Designing a nanobody against ribonuclease VapC47

The target is ribonuclease VapC47 from Acidimicrobiaceae, possibly a single domain of it: MIYLDTSALVKLVIDEEESVALIDWLGINADALKVTSQLAHVELIRACNRLDDTLTPFARSLLSGIGSIPITSNVLNIASDLKPYELRSLDSIHLASAISIGSSLSYFVAYDLRLCAAAGEAGFSVESPSRVD

The starting binder is a nanobody of 119 residues: QVKLQESGGGLVQPGESLTLSCAVSVRIDENWKLGWYRQAPGKQREMVASITVYGATRYLDSVKGRFTVSRDNTKNTVKLQMNSLKPEDTAIYYCNALNVDSGLFRKYWGQGTQVTVSS

This is the structural model for those sequences.
């Protein structure tokens, strides 16, 4: 399974510098199941509505095609205890959701440097596909 | 099998216009984002314009106000109207489509069409 943080989902909906590289990387891994947190449904749709609400239907189609990890009491307990405590609460929920899946997760995809570092410390293979040059 | 076929490229003078067209071999629905990319000699491929089924458009800053992307749902085509062409617009232009249905991120490219704006 591949975990997609909201920062990655935004790049799939809204064309940014990293979007081509991210799409290419996902194409190489096309057969892997993609998952995210239920939190991402809130974050992505709110981001689309702020930037361009005509993108919201495409964002909903994207979300309907990937797995959604519920925000359970177990996820909240993991998120509460995650270090470093400087992680934003929403980022800790993303990482806790990935931890709750465990070894079934092959990759954690994100672009926030602190979240990527924390995911690496948790033992995940972290990817932030980007165009270099 | 999904196929994209571009047409409408050519050689033009500065200030002239071209219309690129891309025929898509399958029905386009809410799972698709379509667009145009270009690649000039010695440069990396860059997004020029994109459009969704619901008409959301985005443009490269250097082409805003000169280029217009559009689509016709009934004809399964996406078009790029290029006005006020400049020598710096010289590139191979590629039609691109992204499908996100069922979490299968499948990207498709056309063969490309050459646009040359003479100096």
């Amino acid at each position: 399974m591949i975990y997609l943080d909201t920062s990655a989902l935004v790049k799939l909906v809204i064309d940014e510098e990293e979007s081509v590289a991210l799409i290419d990387w996902l194409g190489i891994n096309a057969d892997a199941l993609k998952v995210t947190s239920q939190l991402a449904h809130v974050e992505l749709i709110r981001a689309c509505n702020r930037l361009d609400d005509t993108l919201t239907p495409f964002a909903r189609s994207l979300l309907s095609g990937i797995g959604s990890i519920p925000i359970t009491s177990n996820v909240l307990n993991i998120a509460s205890d995650l270090k470093p405590y400087e992680l934003r609460s929403l980022d800790s929920i993303h990482l806790a959701s990935a931890i709750s899946i465990g070894s079934s997760l092959s990759y954690f995809v994100a672009y926030d440097l602190r979240l990527c570092a924390a995911a690496g410390e948790a033992g995940f293979s972290v990817e932030s596909p980007s165009r270099v040059d | 099998q999904v196929k994209l076929q571009e047409s409408g490229g050519g050689l033009v003078q500065p200030g002239e216009s071209l219309t690129l067209s891309c025929a898509v071999s399958v029905r386009i629905d809410e799972n698709w984002k379509l667009g145009w990319y270009r690649q000039a000699p010695g440069k990396q491929r860059e997004m020029v314009a994109s459009i969704t089924v619901y008409g959301a458009t985005r443009y490269l800053d250097s082409v805003k106000g000169r280029f217009t992307v559009s689509r016709d749902n009934t004809k399964n085509t996406v078009k790029l109207q290029m006005n006020s062409l400049k020598p710096e617009d010289t590139a191979i232009y590629y039609c691109n489509a992204l499908n996100v249905d069922s979490g299968l991120f499948r990207k498709y490219w056309g063969q490309g069409t050459q646009v040359t704006v003479s100096s």

The site is largely helical. It includes the target's hydrophobic L12, I23, L55, F58 and L62, the acidic D15 and D24, and K34 on a strand. The nanobody meets it with all three CDR loops and some framework. Numbering runs sequentially along each chain, without an antibody scheme. All structures and binding effects here come from computation, and none was measured in a laboratory. Each trial edits the parent, the best binder so far.

What does N31→R + K33→P + K107→A do to the starting design? It is predicted to destabilize the complex greatly, and no reliable pose emerges. In CDR1, N31 only grazes the target, but K33 forms a salt bridge with target D15 and hydrogen bonds to the backbone of target L12 and V13. K107, in CDR3, pairs with target D24. Proline and alanine cannot supply these interactions, a plausible cost, though the edits cannot be judged separately.

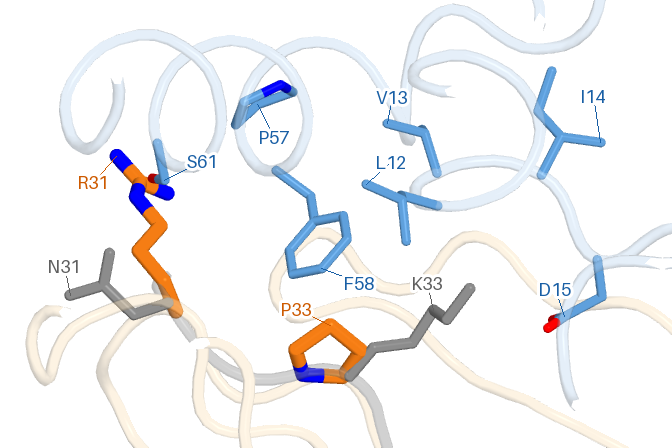
K33→P and N31→R laid onto the parent's pose near target L12, V13, D15 and F58, with old side chains gray, new ones orange and target residues blue. Only one of the repeated predictions is pictured each time, with dashes for its possible hydrogen bonds; the description keeps to bonds found in a majority of the models.

How does T52→N + F105→I fare? It comes out behind in the prediction, with its placement uncertain. T52 in CDR2 makes little contact, whereas F105 in CDR3 nestles among target L12, L26, K34, L62 and I66. Isoleucine is also hydrophobic but may fill that space less well than a ring. The asparagine could contribute too.

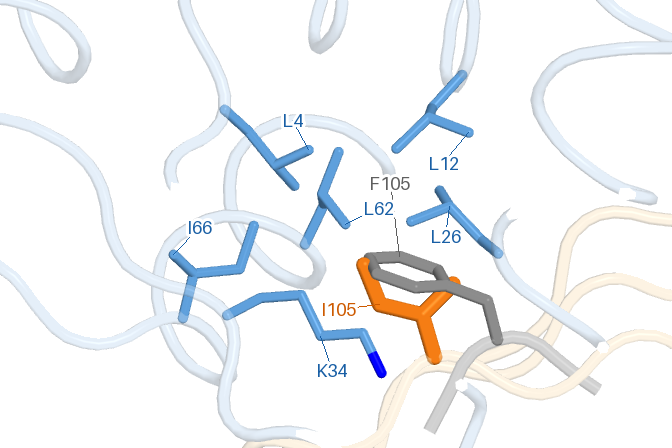
F105→I beside target L12, L26, K34, L62 and I66.

Can the binder take E30→D + S102→G + G103→A? The variant is predicted to bind far more weakly, and its pose is unresolved. E30 and S102 only brush the target, but G103 in CDR3 uses its backbone to hydrogen bond with target K34 and G65. Glycine permits backbone shapes that strain other residues, so moving it along the loop may disturb those bonds.

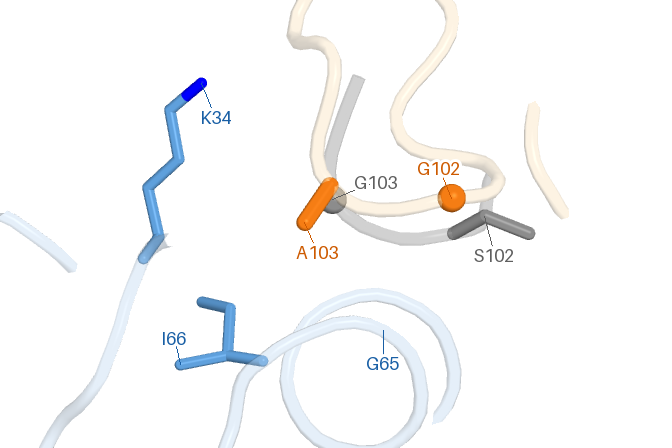
G103→A and S102→G near target K34, G65 and I66.

What about L98→V + G103→E + F105→M, all in CDR3? This falls far behind in the prediction, again without a dependable pose. Valine shortens the side chain resting on target I23, glutamate replaces the hydrogen-bonded glycine, and flexible methionine replaces the F105 ring. Any of these could loosen the loop.

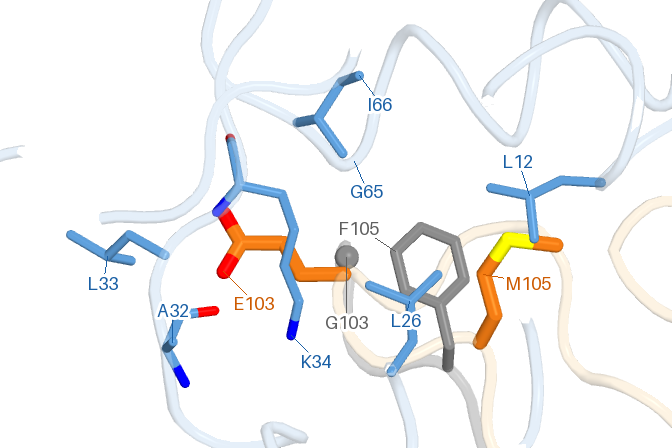
F105→M and G103→E laid onto the parent's pose near target L12, L26, K34, G65 and I66.

What happens with A56→L alone? It is predicted to destabilize the complex. In the parent, this CDR2 alanine lies against target T54 and L55. The variant has no trustworthy pose to inspect, but a reasonable inference is that there is too little room for leucine.

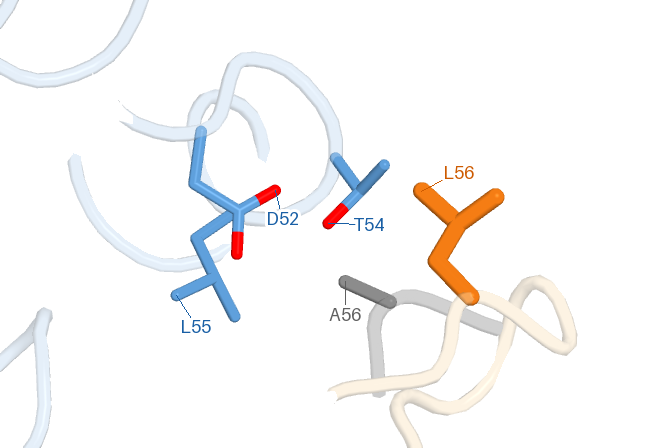
A56→L next to target D52, T54 and L55.

And K107→Q alone? The design is predicted to bind far more tightly and becomes the parent. Glutamine keeps lysine's packing on target I23 and trades the salt bridge with target D24 for a hydrogen bond. The shorter, neutral side chain may be easier to settle against this helix, though the contacts alone do not explain so large a gain.

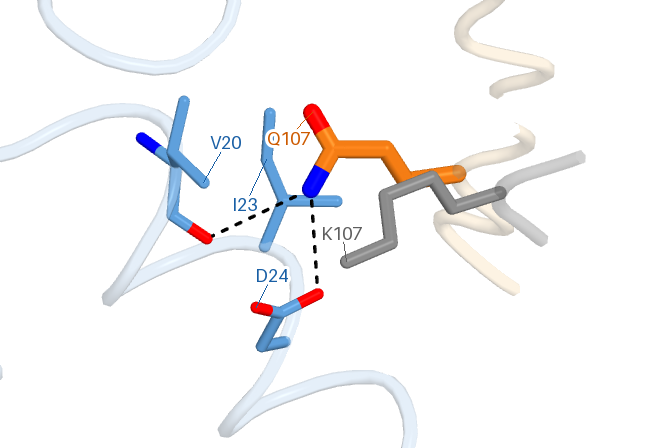
K107→Q beside target V20, I23 and D24.

Where does S50→M + A56→F + R58→K lead in CDR2? To a large predicted destabilization, with no pose that can be trusted. Methionine lacks the hydroxyl with which S50 bonds to target D15, phenylalanine adds bulk at position 56, and lysine replaces an arginine lying against target I14. Crowding would fit the A56→L result, but is not isolated here.

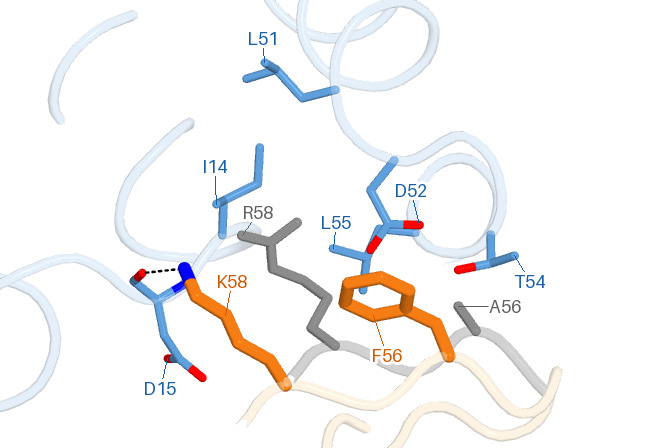
A56→F and R58→K near target I14, D15, T54 and L55.

What if hydroxyl groups are exchanged, as in Y54→F + F105→Y? The prediction puts this behind the parent. The binder's ring at 54 still touches target P57, and its ring at 105 keeps the same neighbors, so the contacts give no clear cause. One possibility is that a hydroxyl is unwelcome among target L12, L26, L62 and I66.

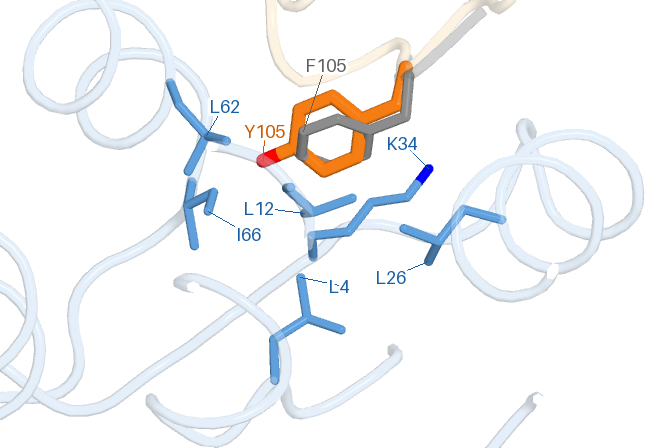
F105→Y among target L4, L12, L26, K34, L62 and I66.

How does the complex respond to N31→R + S50→V + S102→R? Binding is predicted to be much weaker. The arginines merely skim target S61 and G65. Valine at 50 loses the hydrogen bond to target D15 and finds no lasting partner, while binder A56 loses its packing on target L55. Leaving the aspartate without its serine partner may be part of the cost.

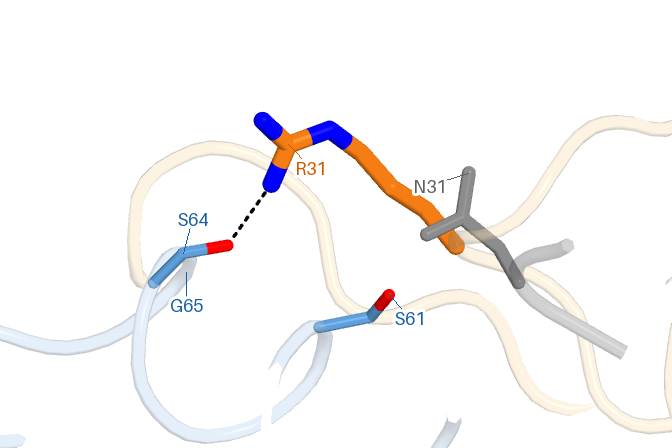
N31→R near target S61, S64 and G65.

What comes of T52→V + Y54→A in CDR2? The pair is predicted to stabilize the complex, and both edits carry forward. Valine, shaped like threonine but nonpolar, keeps the contact with target F58 and adds target L55. Alanine touches target T54 as well as P57. Binder A56 gains packing on target D52 and a backbone hydrogen bond to target T54, although framework Q44 lets go of target R131. Together the edits seem to seat the loop more closely.

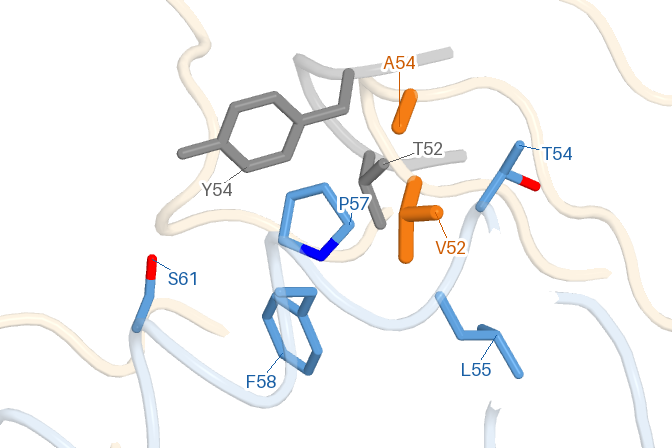
T52→V and Y54→A against target T54, L55, P57 and F58.

What follows from the larger side chains of A56→H + V100→Y + F105→W? The variant comes out far behind in the prediction. Tryptophan keeps the neighbors of F105, and tyrosine gains a hydrogen bond to the backbone of target L12 while losing target S61. Histidine, however, retains only packing on target T54, and binder A54 and R58 lose their contacts. The added bulk appears to lift CDR2 away, though no single edit can be blamed.

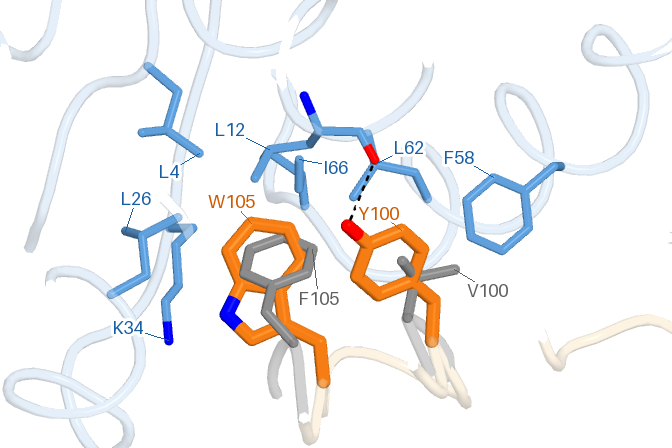
F105→W and V100→Y near target L12, L26, F58, L62 and I66.

Does R58→N make a difference? Predicted binding is essentially unchanged, so the parent stays. Packing on target I14 gives way to a hydrogen bond with the backbone of target D15. Binder G103 gains a backbone bond to target G65, while framework Y37 and W109 lose contacts with target D15 and V20, respectively. The gains and losses seem to cancel.

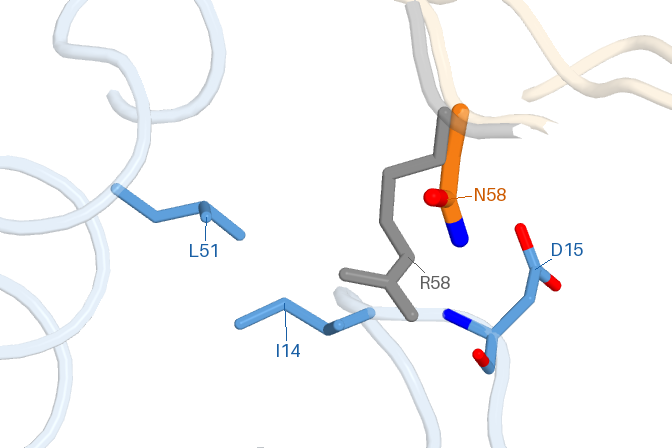
R58→N near target I14, D15 and L51.

And its CDR2 neighbor, T57→N? This is predicted to bind more weakly. Threonine only grazes target D52, and asparagine has no steady contact. On either side, binder A56 loses its packing on target D52 and R58 loses target I14, despite gains at binder Q44 and G103. The branched threonine may help hold the local backbone in shape.

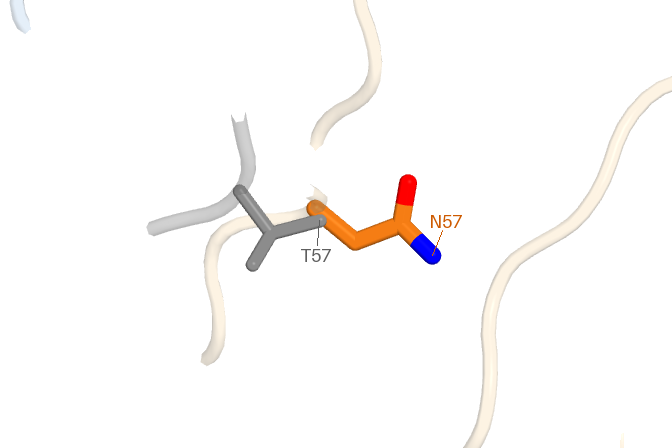
T57→N, with no target residue close enough to be drawn.

What does S50→R + R58→V bring? The prediction is a strongly destabilized complex. The new arginine does form a salt bridge with target D15, but valine loses target I14. Binder A54 also leaves target P57, and A56 loses its packing on target D52 and its bond to target T54. The long arginine may be wedging CDR2 outward, although the valine could share responsibility.

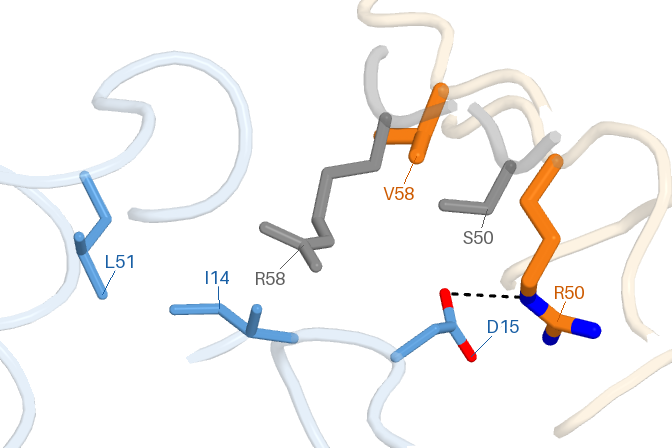
R58→V and S50→R near target I14, D15 and L51.

How does N31→S + L98→F + R106→L compare? It comes out ahead in the prediction and becomes the parent. Phenylalanine keeps leucine's contacts with target I23 and F58 and also reaches target L12, while S31 and L106 touch the target only lightly. Binder E30 gains packing on target P57 and Q107 bonds to the backbone of target V20, though binder Y37 loses a bond to target D15. Better filling of the hydrophobic surface is a likely reason, but the gain belongs to the set.

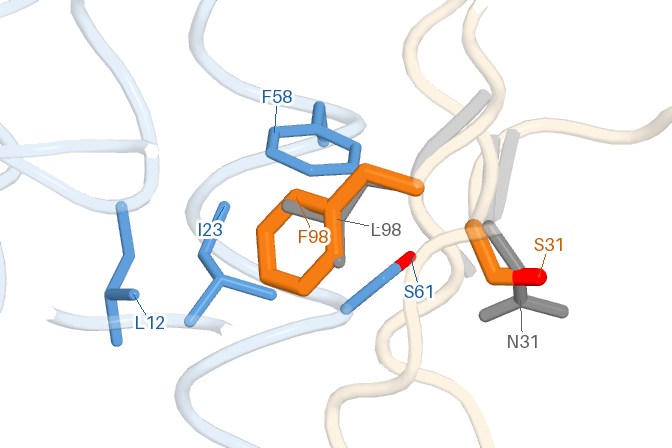
L98→F and N31→S near target L12, I23, F58 and S61.

What is the effect of Q107→V? It is predicted to destabilize the complex and is not kept. Valine still rests on target I23 but cannot hydrogen bond to target D24 or the backbone of target V20. Binder Q44 also loses its bond to target D133. Packing alone appears insufficient at position 107.

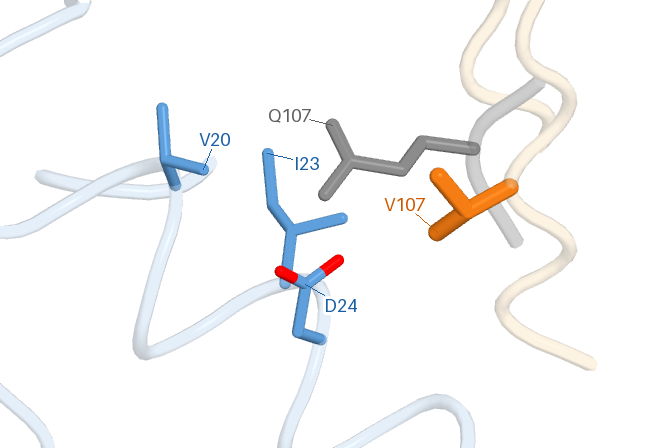
Q107→V beside target V20, I23 and D24.

The best design carries N31→S + T52→V + Y54→A + L98→F + R106→L + K107→Q. It is predicted to bind far more tightly than the start, with a confidently modelled interface: QVKLQESGGGLVQPGESLTLSCAVSVRIDESWKLGWYRQAPGKQREMVASIVVAGATRYLDSVKGRFTVSRDNTKNTVKLQMNSLKPEDTAIYYCNAFNVDSGLFLQYWGQGTQVTVSS

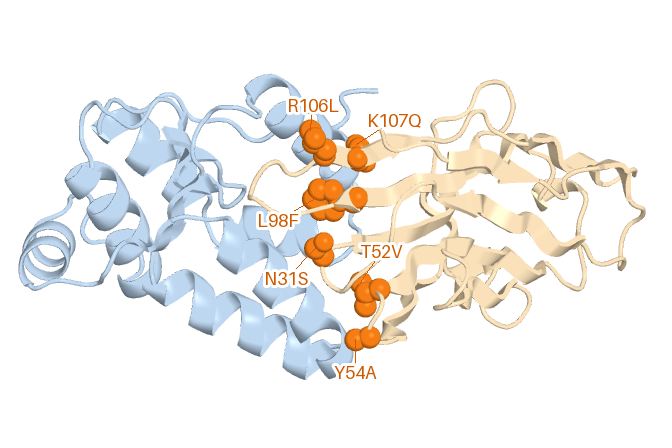
The final complex, with the target pale blue, the binder pale orange and side chains that differ from the start as orange spheres.

The predictions favor a CDR3 that covers the target's hydrophobic surface, with F98, V100 and F105 against target L12, I23, F58, L62 and I66, and with G103 bonded through its backbone to target K34. At binder position 107 they favor glutamine, neutral yet able to hydrogen bond to target D24, over both lysine and valine. In CDR2 they favor compact V52, A54 and A56 against target T54, L55, P57 and F58, with threonine behind them at 57 and either arginine or asparagine at 58. Target D15 is served by the binder's K33 and small, polar S50.

The predictions argue against leucine at binder position 56, and probably bulk there in general, and against asparagine at 57. Replacing K33, S50, G103 or F105 also looks risky, although each was changed only alongside other edits. A salt bridge is no guarantee of better predicted binding here, where close fit and well-placed hydrogen bonds seem to matter more.